This site on a relaxase from Eubacteriales poses a problem of mixed chemistry. Its helices expose greasy and aromatic side chains among polar and charged ones, so a binder must cover the hydrophobic patches without stranding the groups that would otherwise be in water.

The target sequence: MDSYEDLVALTDKLTSRFSELSDSIKAAEKRMVEIGALQTHINNYSKTRKTYEAYLKSGYSKTFFEEHRDELMLHKAAKQAFDQLDGKKVPSRHALHEEFNRLLVEKKQAYAEYRQVKKEMQEYLIAKQTVEHILGIDRHKRVEEKKQQKEEQR

The starting design, a 93-residue minibinder: NDESEELEDFLSRLLAIFADEEDEDDEDGSLVFAQIRASEGNVEELIEAGFSDSVIKQIVYSQFYFAMKYFLESEGDERYREYFDKFEAVEND

Predicted starting complex, target first:
């Protein structure tokens, strides 16, 4: 195997793939967390709508606000979350559940590959280190030794 | 304050219920840990926005409840079932 360069290239490929899978898993998890948060806001918006409408009819009464502060703050938080949807319609519960399920399947598939790639990457890293030790291929040491030899001849 | 300490204790207990969160092979624990970290950051933001501890607790519990509900409906994992039933009992009171 000519093949130290091939070993390095394959090790680098596996390390890169490991990072891609890790990032993909984290992105899926982040979105799954956001789905739960969005469902929370959908429910809070629905639960507090009548109180918010009463607040409007009161002419934004300060007394009414203080009596219903928690409910009106929950309504505000939900509306802010919906405004962040960048013009998108608020998803239905069914749509959120379907997206969550899709992400869960994608995450499971990525984890299976992640485990295999991690195992192979660790094996190849050990093999690479072993070859470097046996062949005396410490590029840093050889560069330093050559550099020192040149300085001594000066 | 006492209510912020109760919320942090609650999140710590959730963390303790699940398998070793640092185990990269525990994919279910990884999601729970992601939810807990997001909730901790969200608590800080909500405090700064002037929300009461009661409102913050409601938001955090609801976020975790829905993530667990969706996961349970997909997987049927018994660890989540037991904890989910605890949340559902509180919500029904």
């Amino acid at each position: 195997m000519d093949s130290y360069e091939d070993l390095v290239a394959l090790t680098d490929k596996l390390t890169s793939r490991f990072s891609e899978l890790s990032d993909s898993i984290k992105a899926a998890e982040k979105r799954m967390v956001e789905i739960g948060a969005l469902q929370t806001h959908i429910n809070n918006y629905s639960k507090t709508r009548k109180t918010y409408e009463a607040y409007l009819k009161s002419g934004y009464s300060k007394t009414f606000f203080e009596e219903h502060r928690d409910e009106l703050m929950l309504h505000k938080a939900a509306k802010q979350a919906f405004d962040q949807l960048d013009g998108k319609k608020v998803p239905s519960r069914h749509a959120l559940h379907e997206e969550f399920n899709r992400l869960l399947v994608e995450k499971k598939q990525a984890y299976a590959e992640y485990r295999q790639v991690k195992k192979e990457m660790q094996e190849y890293l050990i093999a690479k280190q072993t070859v470097e030790h046996i062949l005396g291929i410490d590029r840093h040491k050889r560069v330093e030794e050559k550099k020192q030899q040149k300085e001594e001849q000066r | 304050n006492d209510e912020s300490e109760e919320l942090e204790d609650f999140l710590s207990r959730l963390l303790a219920i699940f398998a070793d969160e640092e185990d990269e092979d525990d994919e279910d624990g990884s999601l729970v840990f992601a939810q807990i970290r997001a909730s901790e950051g969200n608590v800080e933001e909500l405090i700064e926005a002037g929300f009461s501890d009661s409102v913050i607790k409601q938001i955090v519990y609801s976020q975790f409840y829905f993530a667990m509900k969706y996961f349970l409906e997909s997987e049927g994992d018994e660890r989540y079932r037991e904890y989910f039933d605890k949340f559902e009992a509180v919500e029904n009171d």

All structures and outcomes here are computed predictions, unverified by experiment. Every mutation is in the binder, and each mutant is made from and compared with the incumbent, the best design so far.

Does S54G+F66Y+A67E reduce the binder's predicted affinity?

Result: Yes, it seems to fall sharply, and no reliable pose emerges. All three positions lie in binder helix 3, where Phe66 packs against the target's Gln39, Thr40 and Asn43. Glycine can loosen a helix, tyrosine adds a hydroxyl, and Glu67 puts charge near the target's Phe100. Any could be responsible.

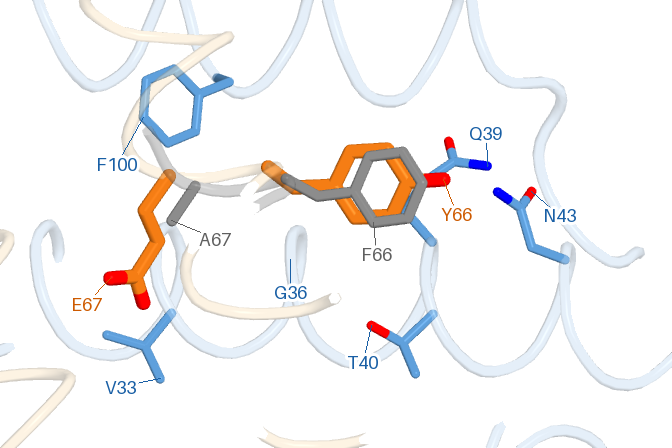
F66Y and A67E on the earlier pose near the target's Gln39, Thr40 and Phe100, with old side chains gray, new ones orange and target residues blue. Only one of the repeated predictions is pictured each time, with dashes for its possible hydrogen bonds; a bond that most other predictions lack is treated as absent in the text.

Is E24W+L31D+S62Q predicted to bind more strongly or weakly than the incumbent?

Result: Far more weakly, with no dependable pose. In the incumbent, Glu24's loop backbone hydrogen-bonds to target Tyr111, Leu31 in helix 2 rests against target Glu29 and Met32, and Ser62 in helix 3 hydrogen-bonds to target Thr40. Aspartate beside Glu29 could be repelled, but the two bulkier replacements are also suspects.

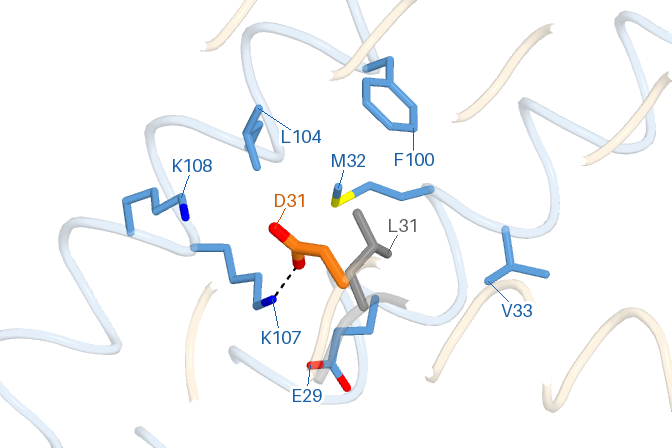
L31D near the target's Glu29, Met32 and Val33.

Does Y70A leave predicted binding better or worse?

Result: Much worse. The binder's Tyr70, in helix 3, lies against the target's Ile35, Gln39, His97 and Phe100 and hydrogen-bonds to Gln39. With alanine, the model cannot place the binder confidently, probably because a methyl group leaves this largely hydrophobic patch uncovered.

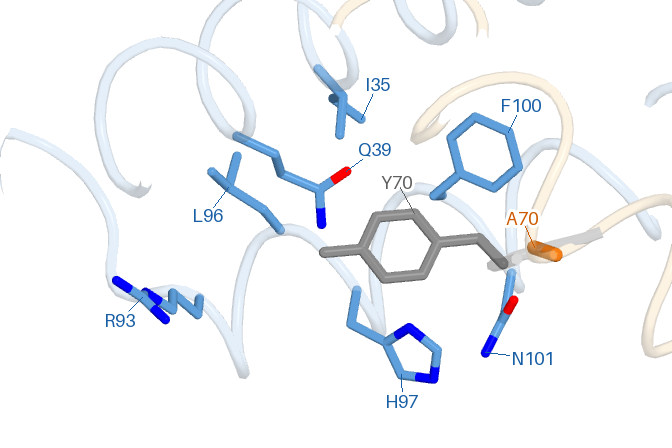
Y70A among the target's Ile35, Gln39, His97 and Phe100.

Is Y70M expected to improve, impair or maintain binding?

Result: It likely maintains it. Methionine gives up the hydrogen bond to target Gln39 but still packs against Ile35, His97 and Phe100. Set beside alanine, this suggests that hydrophobic bulk matters more here than the ring or its hydroxyl.

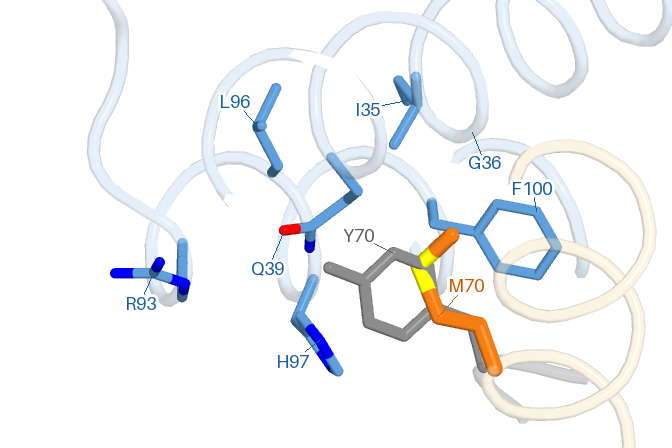
Y70M among the target's Ile35, Gln39, His97 and Phe100.

Would ordering E73A give a better predicted binder?

Result: No, a worse one. Glu73, in binder helix 3, only grazes target His97, and alanine makes no lasting contact. Farther away, the binder's Glu24 and Glu27 lose their hold on target Tyr111, while Asp28 gains a hydrogen bond to target Tyr114. The local contacts do not explain the decline.

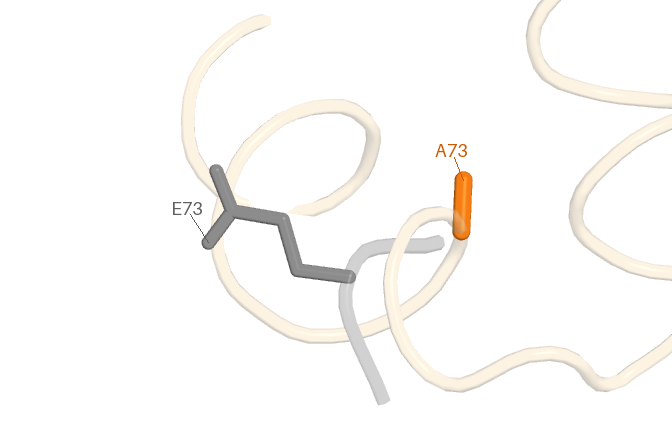
E73A with the old binder laid onto the new pose and no target residue close enough to draw.

Does Q35M lower the modelled affinity?

Result: Yes, it appears to drop steeply, leaving no trustworthy pose. Gln35, in binder helix 2, packs against target Val33. Methionine would seem a natural partner for valine, so that contact does not account for the loss.

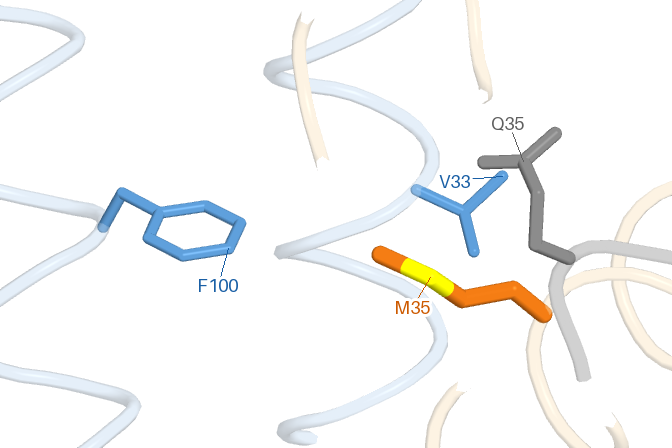
Q35M near the target's Val33 and Phe100.

Is A34F a stronger or weaker binder in the model?

Result: Much weaker, and its placement is uncertain. Ala34, also in binder helix 2, sits at the fringe of the target's Glu29 and Val33. There may be room for a methyl group here but not for a phenyl ring.

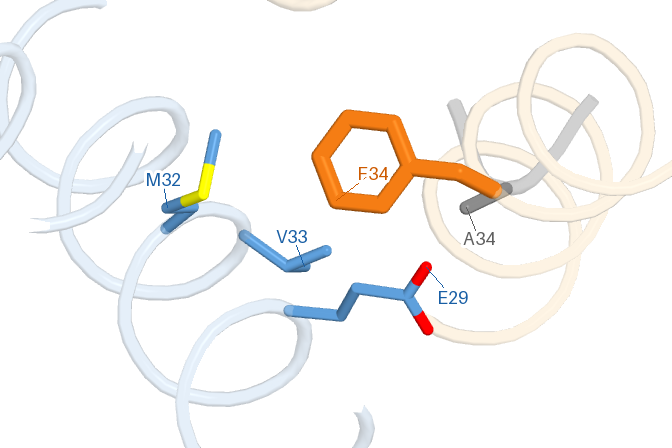
A34F near the target's Glu29, Met32 and Val33.

Is computed binding better or worse with E27P+G29L+Q63E?

Result: Better, and this mutant becomes the incumbent. At the start of binder helix 2, Pro27 gives up glutamate's salt bridge to target Arg115 but keeps the backbone hydrogen bond to Lys107 and the packing on Tyr111. Leu29, like the glycine before it, has no steady partner, and Glu63 in helix 3 touches target Ala37 and Thr40 more lightly than glutamine does. The binder's Asp28 gains a salt bridge to target Lys108, and its Ser30 now meets Tyr111. Proline suits a helix's first turn and leucine favors helix more than glycine does, so a steadier helix 2 is plausible, though no mutation can be credited alone.

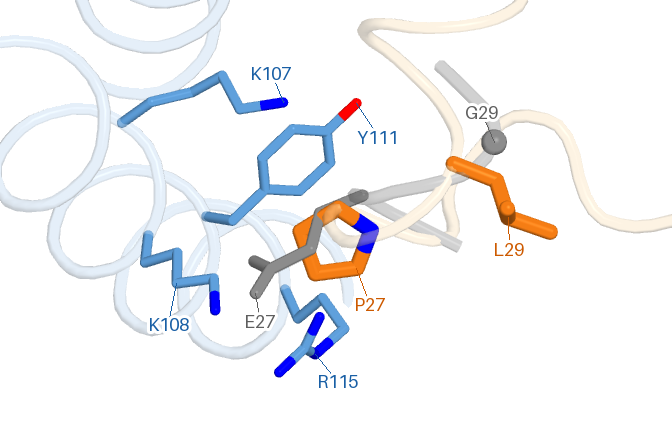
E27P and G29L near the target's Lys107, Lys108, Tyr111 and Arg115.

Should A49M+G50A+F71Y improve, impair or maintain predicted binding?

Result: It likely impairs it severely, and no convincing pose remains. The binder's Ala49 and Gly50, where helix 2 turns into a loop, skim target Met73, while Phe71 in helix 3 packs against target Leu104. The turn may need glycine's flexibility, or a hydroxyl may sit poorly beside leucine; the causes cannot be separated.

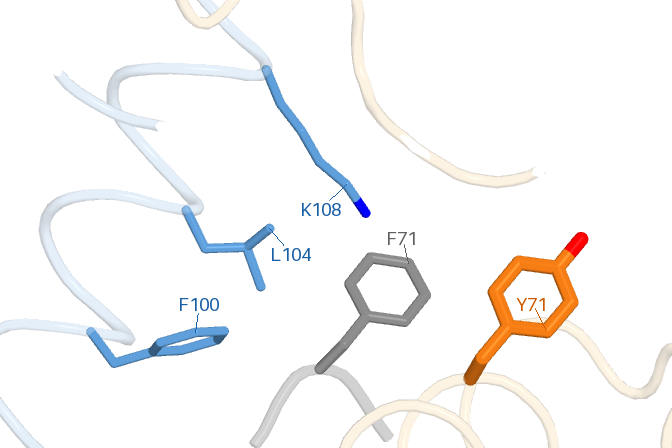
F71Y on the earlier pose near the target's Phe100, Leu104 and Lys108.

Would L31F+A38E+G50L be a better binder to order, going by the model?

Result: No, a far worse one, without a reliable pose. In binder helix 2, phenylalanine enlarges the side chain resting on target Met32, and Glu38 brings charge near target Val33. The loop glycine is replaced again, which raises suspicion without proving it essential.

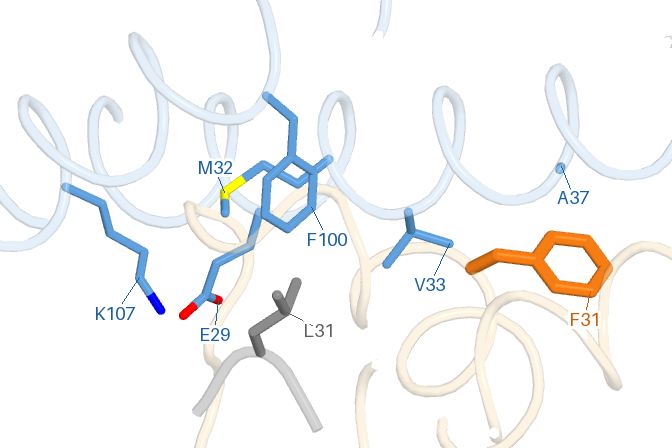
L31F on the earlier pose near the target's Glu29, Met32 and Val33.

Does D25N+Q35A+E73R reduce the expected affinity?

Result: Yes, it seems to fall greatly, and the model settles on no pose. Neutral asparagine cannot keep the salt bridge from the binder's loop residue Asp25 to target Lys118. Ala35 offers less surface to target Val33, and Arg73 reverses the charge near target His97. Positions 35 and 73 have each proved sensitive alone, so the salt bridge need not be the cause.

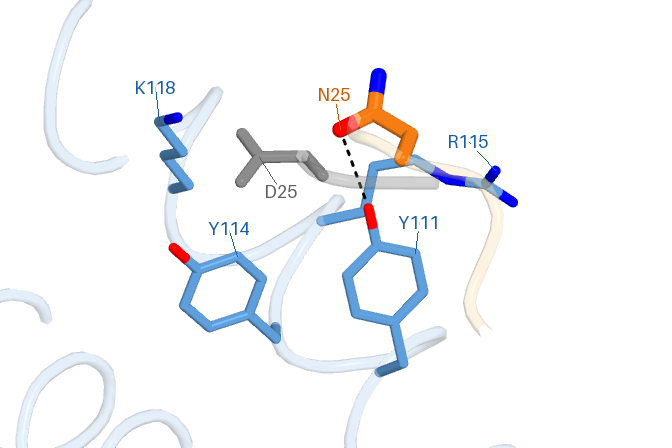
D25N near the target's Tyr111, Arg115 and Lys118.

Is A67I predicted to be stronger or weaker than the incumbent?

Result: Neither; it is about on par, and the incumbent stays. Ala67, in binder helix 3, brushes target Phe100, whereas isoleucine finds no steady partner. The neighboring Phe66 gains packing against the target's Ile35 and Phe100, but the extra bulk brings no evident benefit.

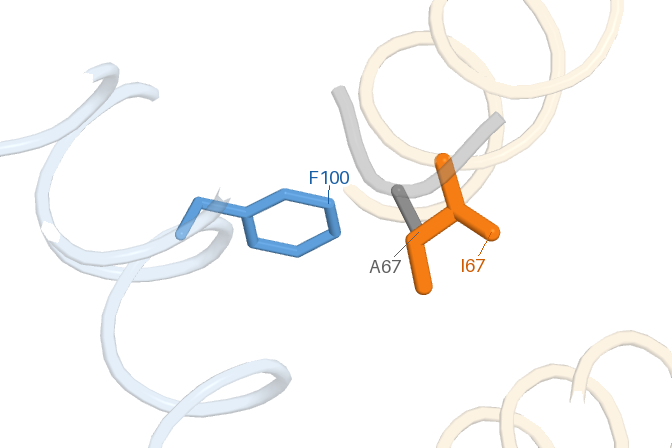
A67I near the target's Phe100.

Does D28E+E63I+E73D make modelled binding better or worse?

Result: Far worse. Glu28 keeps the salt bridge to target Lys108, Ile63 packs more closely against target Ala37 and Thr40, and the shorter Asp73 loses touch with target His97. Elsewhere, hydrogen bonds vanish between binder Ser52 and target Asp70, and between binder Ser62 and Thr40. Those losses may outweigh the added packing, though which mutation causes them is unclear.

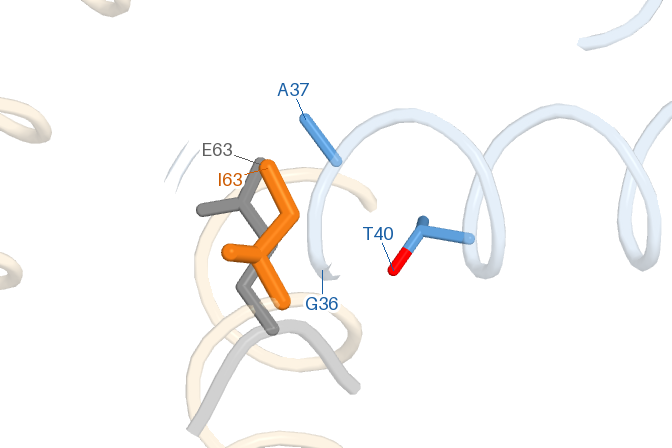
E63I near the target's Gly36, Ala37 and Thr40.

Is E75Q likely to improve, impair or maintain computed binding?

Result: It likely impairs it. Glu75, in the loop after binder helix 3, forms a salt bridge with target Lys108, which glutamine reduces to a hydrogen bond. New contacts with the target's Asp70, Leu74 and Thr40 do not compensate, suggesting that the negative charge is useful.

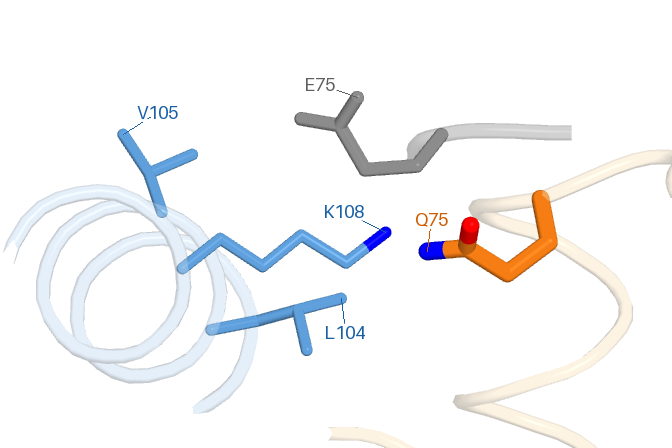
E75Q near the target's Leu104, Val105 and Lys108.

Would ordering E63Q+Y70K+E82R yield a better predicted binder?

Result: No, a much worse one. Gln63 packs on target Thr40, and position 82 in helix 4 has no steady partner before or after. Lys70 loses tyrosine's contacts with the target's Gln39, His97 and Phe100, the pose shifts, and the binder's Ser52 and Ser62 lose their hydrogen bonds. Given the alanine and methionine results, a charge at this hydrophobic patch is the leading suspect, though it is not tested alone.

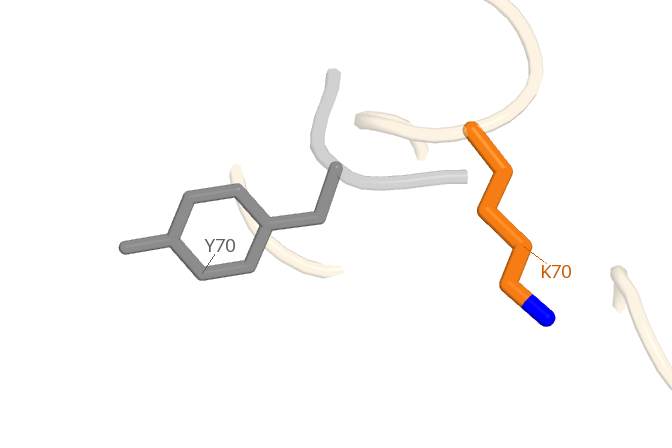
Y70K with the old binder laid onto the new pose and no target residue close enough to draw.

Does E63N weaken the predicted affinity?

Result: No, it seems steady, and the incumbent is kept. Where the binder's Glu63 has only glancing contacts, asparagine packs against target Ala37 and hydrogen-bonds to Thr40. Making new bonds means giving up bonds to water, which may explain the even trade.

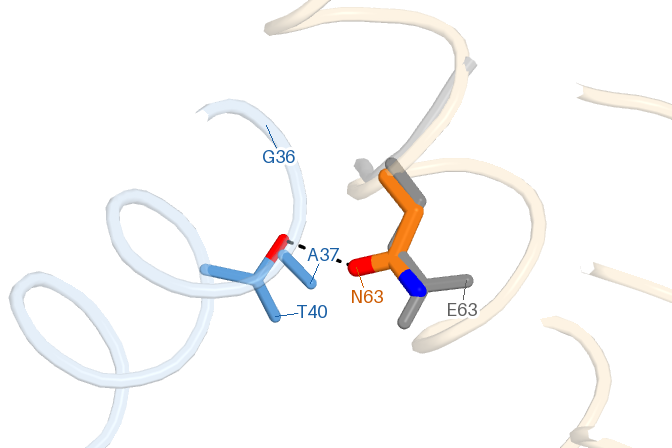
E63N near the target's Gly36, Ala37 and Thr40.

Is D28N expected to bind more strongly or weakly than the incumbent?

Result: More strongly, and the mutation is kept. In binder helix 2, Asp28's salt bridge to target Lys108 gives way to a faint contact. The binder's Ser54 gains a hydrogen bond to target Asp70, and its Tyr70 moves from target His97 to Leu104. Removing a charge from this very acidic stretch may ease repulsion within the binder, but the local contacts do not explain the gain.

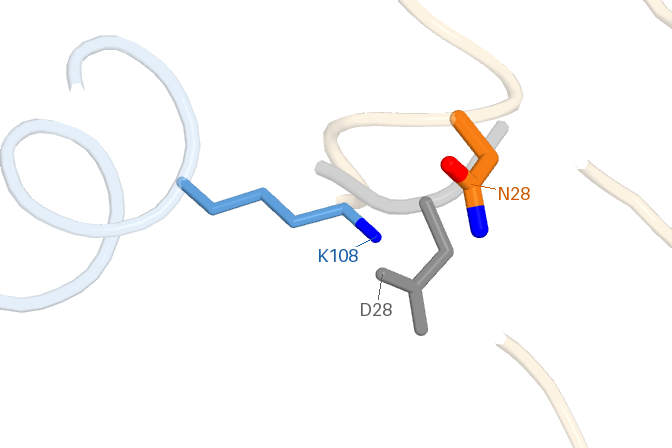
D28N near the target's Lys108.

The best design overall carries E27P+D28N+G29L+Q63E. It is predicted to bind far better than the start, with a confidently modelled interface.

Its sequence: NDESEELEDFLSRLLAIFADEEDEDDPNLSLVFAQIRASEGNVEELIEAGFSDSVIKQIVYSEFYFAMKYFLESEGDERYREYFDKFEAVEND

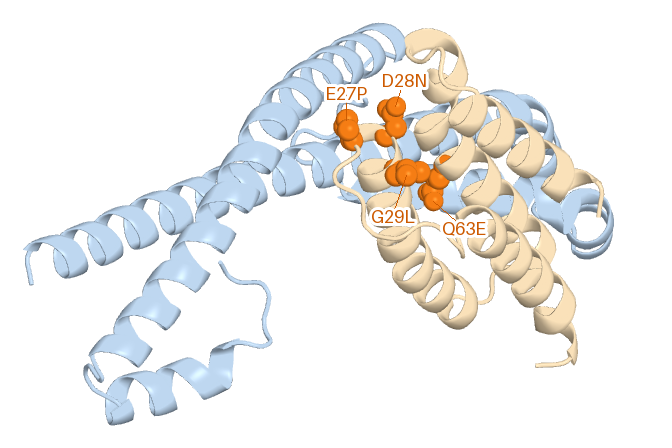
The final complex, with the target pale blue, the binder pale orange and side chains that differ from the start as orange spheres.

The predictions favor a large hydrophobic side chain, tyrosine or methionine, at binder position 70 against the target's Phe100. Around it, the final interface uses binder Phe66 on target Gly36 and Gln39, Leu31 on target Met32, and Phe51, Val55 and Ile59 on the target's Met73 and Leu74 patch. Small hydroxyl side chains supply hydrogen bonds: binder Ser62 to target Thr40, Ser52 and Ser54 to target Asp70, and Ser30 to target Glu29. Many of these are never tested singly.

At the target's basic end, the favored arrangement has binder Pro27 against Tyr111 and Asp25 paired with Lys118. Charge is best judged position by position: the model prefers neutral asparagine at binder position 28 but glutamate at 75, although Glu75 is not among the final pose's main contacts. Position 63 accepts glutamate or asparagine, and 67 alanine or isoleucine. The predictions argue against shrinking Tyr70, putting a ring at 34, or replacing Gln35 with methionine or Glu73 with alanine, and more tentatively against a charge at 70 or the loss of Gly50.